Engineer: The target is an HPt domain-containing protein from Desulfonatronospira: MDKSQAYLENLDKIFSGDKALILKACQSFIKHSKTYMEIIHEAHRHKNGPELKRIAHSFKASFVMFGDADAQNAACDLEKIGADDKWDNCATKIKNFNDQLQNSIYHIQKILDSKFESI

The starting nanobody, numbered sequentially along the chain, is: QVQLQESGGGLVQPGGSLRLSCAASGSSSDLALMGWYRQVPGKERELVATILIDGIELFADSARGRFTISRGNAKNTVYLQMNNLKPEDTAVYYCWSIDSENPGNQTWGQGTQVTVSS

Predicted starting complex, target first:
Amino acid sequence: MDKSQAYLENLDKIFSGDKALILKACQSFIKHSKTYMEIIHEAHRHKNGPELKRIAHSFKASFVMFGDADAQNAACDLEKIGADDKWDNCATKIKNFNDQLQNSIYHIQKILDSKFESI
Amino acid sequence: QVQLQESGGGLVQPGGSLRLSCAASGSSSDLALMGWYRQVPGKERELVATILIDGIELFADSARGRFTISRGNAKNTVYLQMNNLKPEDTAVYYCWSIDSENPGNQTWGQGTQVTVSS
């Protein structure tokens, strides 16, 4: 199953086929993701464990909405770094998370571009 | 295991207001989504409103502009303020949640009846 189709099926289940609400959820996620990534980088730079944990938890919650287990796990890794205050491989985990996030944004944008007015 | 308890339903005249409350218990982690569905007999449940842990609010078109949603302290309580109620809003309202740690587990409350009638 194509990842965009899998996302759309999960959103459709959660939002009962409300296309306007699905659109708003998708647009909101893309909009906030840039700001949230900036916060992740600042938290890493300053070793701000509580802030990394908070933002990673918010991303994990958002990926529940899309039903993306891989992205959820990547966010969970960052949440754990923030909770444990153990920064040994944080740069590697941030890179992996960002790769997952960009892949997710690509597939979410495909939902928007496929004329979700016809979903 | 998460358990949801709704309150605040009742009978109200058209144009009136009601505030629904839902308290979650039994979760060791924050809930990723909390929200409200409603069901008219003989129809499928439909989403009314949901709120993410970071405060992002999403509304169905039927609720937009008339209803507000908020989380309480500790983020395990959710409120639905319903204003300018119409007969079409008559339904059983269910609190609903998804756990951040176990996203496959949706939890539903027992429901609270809202009746809008002159």

Analyst: All the structures and binding outcomes here are computed predictions, not measurements.

Engineer: Binder Glu101 in CDR3 forms a salt bridge with target Lys60 but lies near the like-charged Glu79. How does Glu101 to Tyr alter the interaction?

Analyst: Predicted binding is about the same, so the starting design remains the incumbent. Tyrosine only grazes target Gln72, while binder Asp61 gains a salt bridge with target Lys24. Losing both an attraction and a repulsion may roughly balance out.

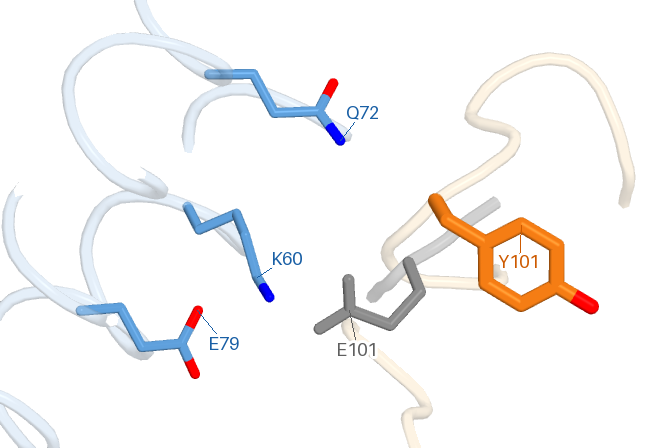
Glu101 to Tyr near target Lys60, Gln72 and Glu79, with the old side chain gray, the new one orange and target residues blue. These views use one predicted model apiece and draw its polar contacts as dashes; the text follows the consensus of the predictions, so the two can differ.

Engineer: Binder Asp30 in CDR1 rests on target His57, and Leu58 in CDR2 on target Phe15, Lys24 and Ala25. Would Asp30 to Asn with Leu58 to Gln be preferred?

Analyst: No, the incumbent is predicted to bind better. The variant has no reliable pose. A polar amide may suit that largely nonpolar patch poorly, though either swap could be responsible.

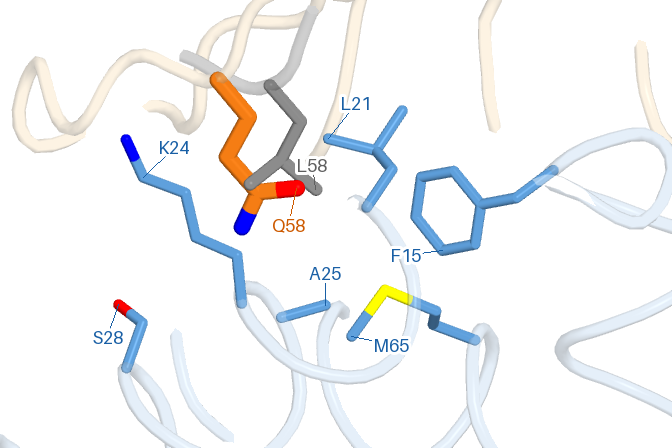
Leu58 to Gln near target Phe15, Lys24 and Ala25.

Engineer: In CDR2, Thr50 brushes target Phe15 and Phe59 brushes target Leu21. Does Thr50 to Asp with Phe59 to Ala bind more tightly?

Analyst: No, less tightly in the prediction, and its placement is uncertain. A charge beside a hydrophobic surface could be costly, as could losing a ring that may support the binder's fold.

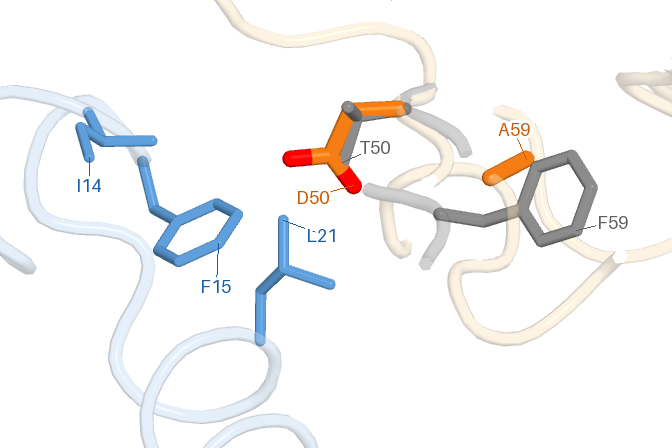
Thr50 to Asp and Phe59 to Ala, laid onto the earlier pose, near target Ile14, Phe15 and Leu21.

Engineer: Ile56 in CDR2 lies against target His32. Does Ile56 to Gly raise, lower or preserve binding?

Analyst: It lowers predicted binding, leaving no dependable pose. Glycine has no side chain to cover the histidine ring, and it probably loosens the loop too.

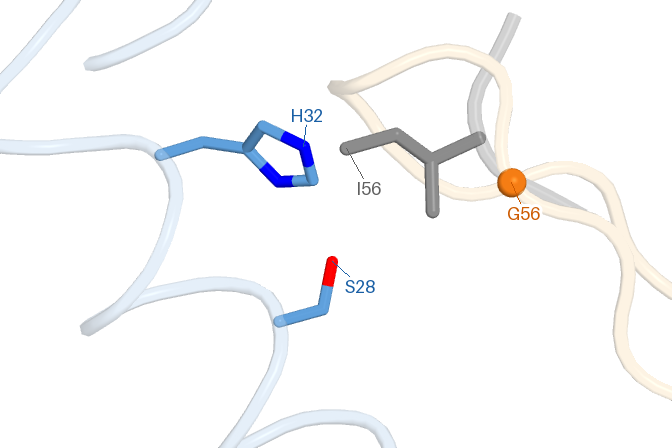
Ile56 to Gly near target Ser28 and His32.

Engineer: Gln106 in CDR3 just reaches target Lys13. Does Gln106 to Arg lose affinity?

Analyst: No, predicted affinity is preserved, and the incumbent stays. Arginine leans on target Ile14 and hydrogen-bonds to its backbone and to Ser16. These contacts bring no clear gain, perhaps because they cost the flexible side chain its freedom and bound water.

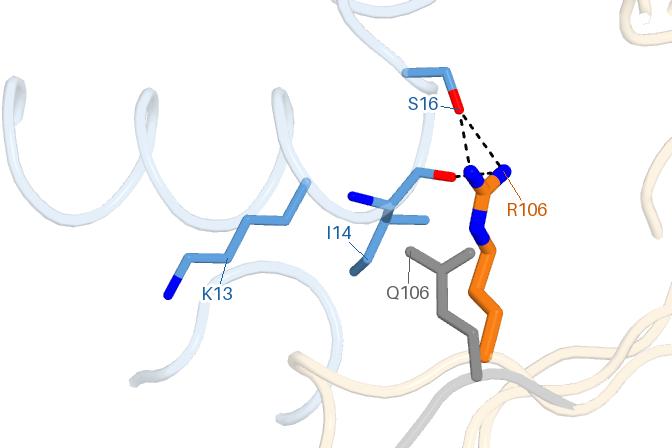
Gln106 to Arg, with the old binder laid onto the new pose, near target Lys13, Ile14 and Ser16.

Engineer: Asp54 in CDR2 skims target Tyr36 and Ser58, and Pro103 in CDR3 sits on target Val64 and Gln72. What do Asp54 to His and Pro103 to Thr do together?

Analyst: They leave the modelled interaction about as strong, so neither is kept. Histidine settles against target Tyr36, while threonine retains Val64 but loses Gln72. A gain may offset a loss.

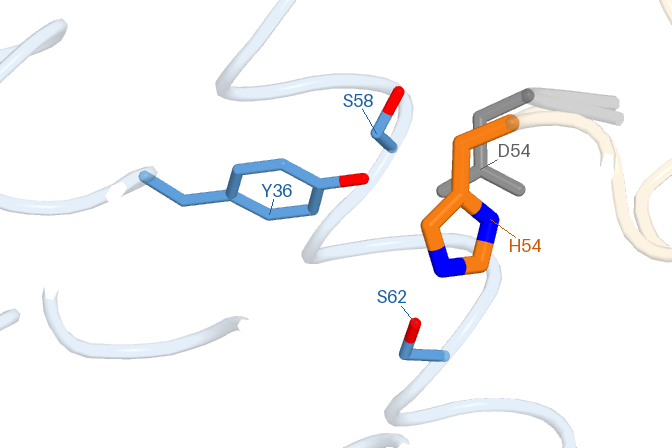
Asp54 to His near target Tyr36, Ser58 and Ser62.

Engineer: Would Asp54 to Ser be preferred, paired with Asp99 to Glu? Asp54 has those same light contacts, and Asp99 in CDR3 has no lasting one.

Analyst: Yes, it is predicted to bind better and becomes the incumbent. Binder Ser54 nestles against target Tyr36 and Ser58, with a backbone hydrogen bond to Tyr36, and binder Leu52 now meets target Ser62. Glu99 still makes no stable contact. A small neutral residue may let CDR2 sit closer, but neither swap is isolated.

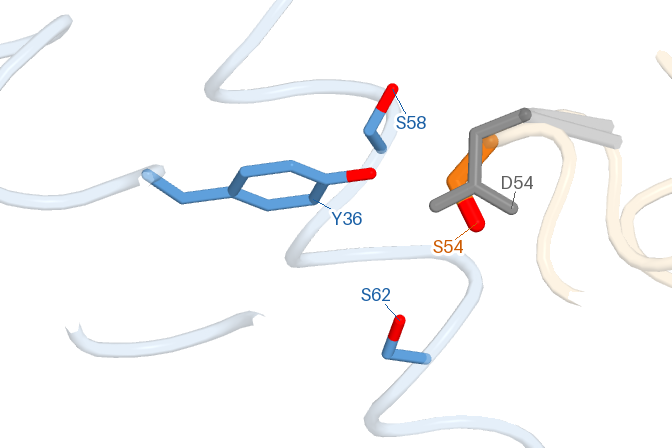
Asp54 to Ser near target Tyr36, Ser58 and Ser62.

Engineer: Binder Ser54 now holds those contacts, and Pro103 rests on target Val64. Does Ser54 to Ile with Pro103 to Tyr bind more tightly?

Analyst: No, the model has it binding less tightly. Isoleucine keeps serine's contacts, but tyrosine leaves the target surface. Binder Leu52 loses target Ser62, while binder Ile53 and Ile56 gain target Ala61 and Ser28, respectively. Losing proline's contact with Val64 may matter, although the swaps cannot be separated.

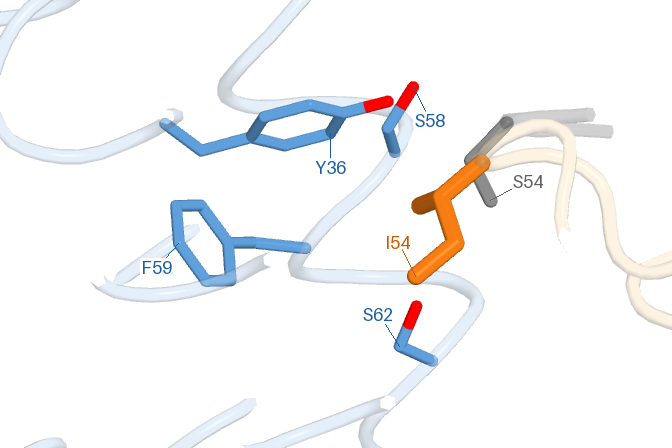
Ser54 to Ile near target Tyr36, Ser58 and Ser62.

Engineer: Binder Ile56 covers target His32, and Leu58 lies on target Phe15 and Ala25. Do Ile56 to Tyr and Leu58 to Gly raise, lower or preserve binding?

Analyst: They lower predicted binding greatly, and no trustworthy pose emerges. Glycine removes a hydrophobic side chain that probably anchors CDR2, and tyrosine may fit poorly where isoleucine sits.

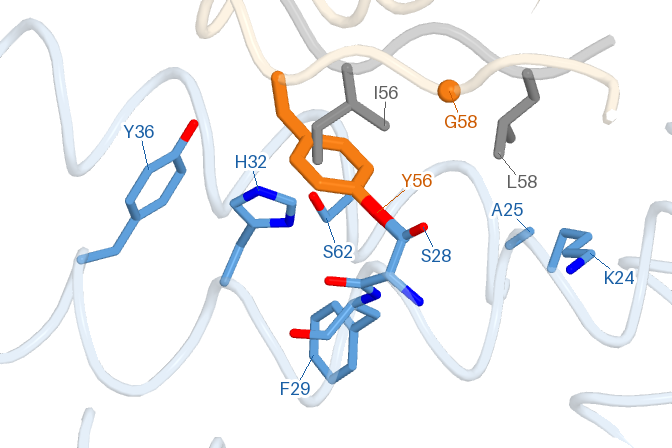
Ile56 to Tyr and Leu58 to Gly near target Ala25, Ser28 and His32.

Engineer: With binder Ser54 on target Tyr36 and Ser58, and Leu58 on target Phe15 and Ala25, does Ser54 to Tyr plus Leu58 to Tyr lose affinity?

Analyst: Yes, much predicted affinity is lost, and the pose is unresolved. Position 54 may lack room for so long a side chain, or a hydroxyl at 58 may be buried without a partner.

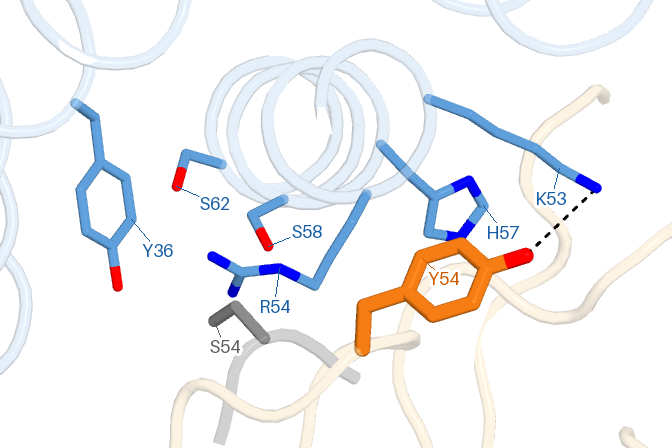
Ser54 to Tyr near target Tyr36, Ser58 and Ser62.

Engineer: Ile53 in CDR2 grazes target His57 and Ala61, and Ser100 in CDR3 grazes target Ala61, Val64 and Gln72. How do Ile53 to Ser and Ser100 to Phe alter the interaction?

Analyst: The predicted interaction is greatly enhanced, making this the incumbent. Phenylalanine spreads across target His57, Lys60, Ala61 and Val64, with a backbone hydrogen bond to Gln72. Binder Ser53 hydrogen-bonds to target His57, and binder Leu52 shifts from target Ser62 to Ala61. The ring plausibly buries an underused surface, though both swaps may contribute.

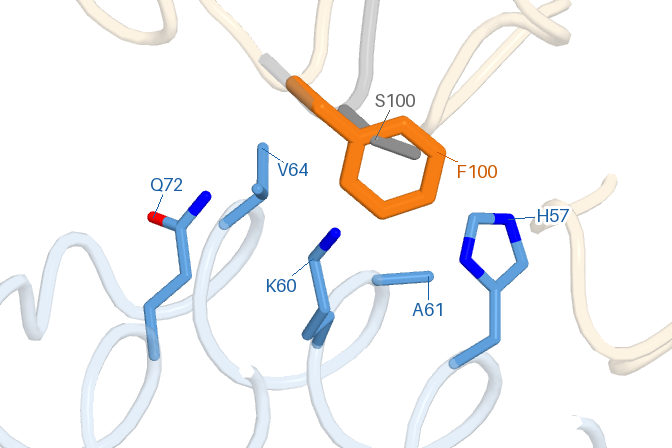
Ser100 to Phe near target His57, Lys60, Ala61, Val64 and Gln72.

Engineer: Given those contacts of binder Ser53 and Phe100, would Ser53 to Gly with Phe100 to Leu be preferred?

Analyst: No, the incumbent is predicted to bind far better. Leucine reaches only target Lys60 and Ala61, and glycine trades the His57 bond for a backbone bond to target Ser58. Binder Ser54 rearranges its contacts, while binder Leu33 and Leu52 lose target Met65 and Ala61, respectively. The ring, the serine hydroxyl or both seem important.

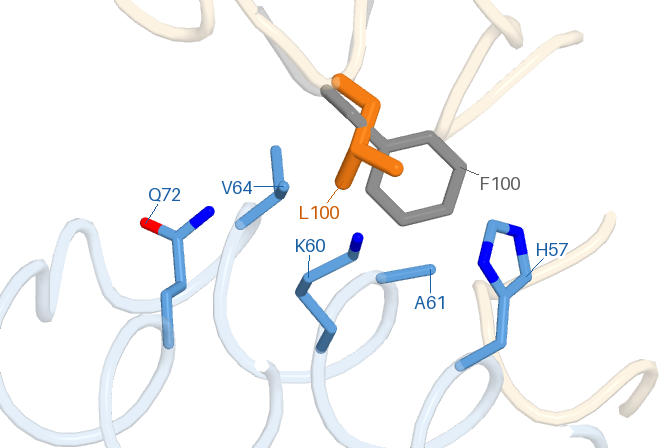
Phe100 to Leu near target His57, Lys60, Ala61, Val64 and Gln72.

Engineer: Ser29 in CDR1 has no persistent contact, and binder Leu58 touches target Phe15, Lys24 and Ala25. Does Ser29 to Ile with Leu58 to Phe bind more tightly?

Analyst: No, far less tightly by prediction. With no credible pose, contacts cannot explain the loss or assign it to either swap.

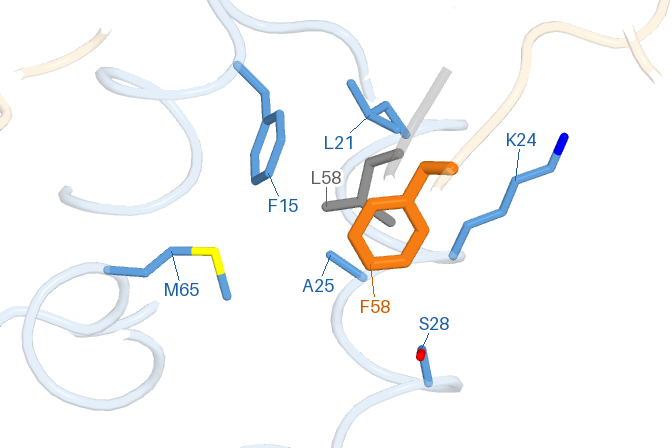
Leu58 to Phe near target Phe15, Ala25, Ser28 and Met65.

Engineer: Leu33 in CDR1 presses against target Val64 and Met65. Does Leu33 to Ile raise, lower or preserve binding?

Analyst: It lowers predicted binding. Isoleucine touches the same residues, so the contacts don't explain it. Branching next to the backbone may fit less well.

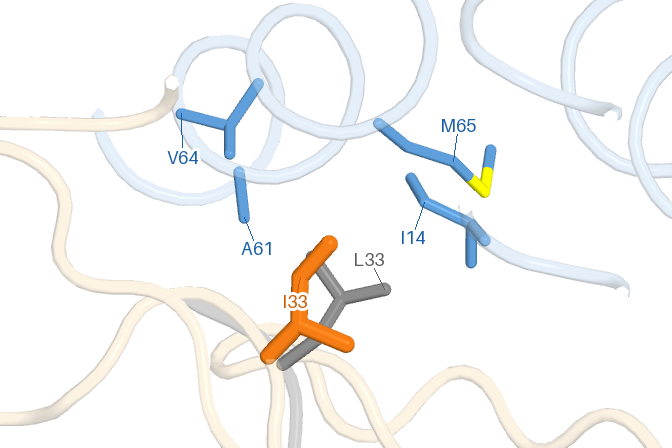
Leu33 to Ile near target Val64 and Met65.

Engineer: Starting from that same leucine on target Val64 and Met65, does Leu33 to Met lose affinity?

Analyst: No, computed affinity is preserved, and leucine stays. Methionine keeps target Met65 and exchanges Val64 for Ile14, while binder Ala32 loses target Ala61. Its flexible, unbranched chain may adapt where isoleucine cannot.

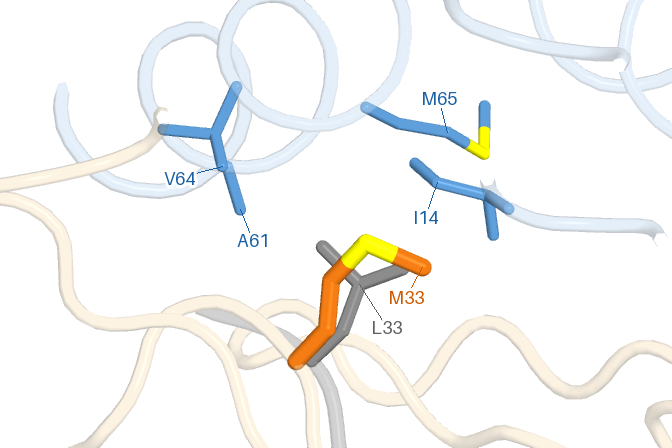
Leu33 to Met near target Ile14, Val64 and Met65.

Engineer: Binder Leu58 still touches target Phe15, Lys24 and Ala25. How does Leu58 to Phe alone alter the interaction?

Analyst: It enhances the predicted interaction and is kept. The ring retains target Phe15 and Ala25, gives up Lys24, and reaches Ser28 and Met65. Binder Ala32 loses target Ala61, and binder Leu47 loses target Leu21. A larger, wholly nonpolar side chain seems to fill this site better. The earlier loss therefore points to Ser29 to Ile, alone or in combination with this swap.

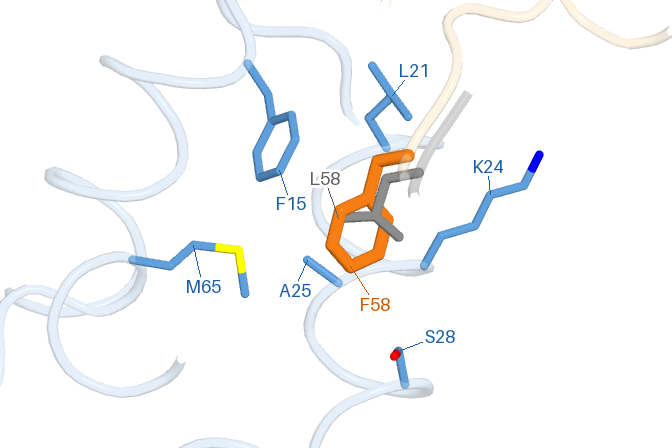
Leu58 to Phe near target Phe15, Ala25, Ser28 and Met65.

Engineer: Which design is best overall?

Analyst: That variant, which carries Ile53 to Ser, Asp54 to Ser, Leu58 to Phe, Asp99 to Glu and Ser100 to Phe. It is predicted to bind far better than the start, with a confidently modelled interface: QVQLQESGGGLVQPGGSLRLSCAASGSSSDLALMGWYRQVPGKERELVATILSSGIEFFADSARGRFTISRGNAKNTVYLQMNNLKPEDTAVYYCWSIEFENPGNQTWGQGTQVTVSS

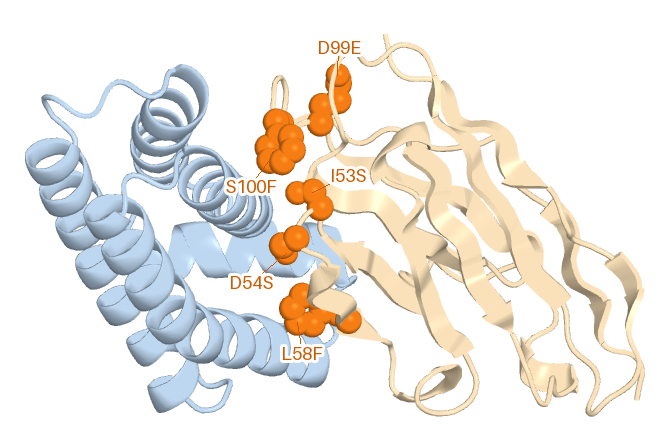
The whole final complex, with the target pale blue, the binder pale orange and side chains that differ from the start as orange spheres.

Engineer: What does this target want from a binder?

Analyst: The predictions favor nonpolar coverage of neighboring patches, with binder Phe58 against target Phe15, Ala25 and Met65, and binder Phe100 across target His57, Lys60, Ala61 and Val64. They also favor leucine or methionine at binder position 33, Ile56 on target His32, and small polar serines at 53 and 54, though the serines and Phe100 are supported only by paired swaps.

Around these, binder Trp96 and Ile98 cover target Ile14, and binder Tyr37 hydrogen-bonds to its backbone. Binder Asp30 hydrogen-bonds to target His57, and binder Asp61 pairs with target Lys24. Adding polar contacts at 106 brings no predicted gain.

The predictions disfavor glycine at 56 and isoleucine at 33. Less certainly, because these come with other swaps, they argue against glycine, glutamine or tyrosine at 58, isoleucine or tyrosine at 54, leucine at 100 and isoleucine at 29.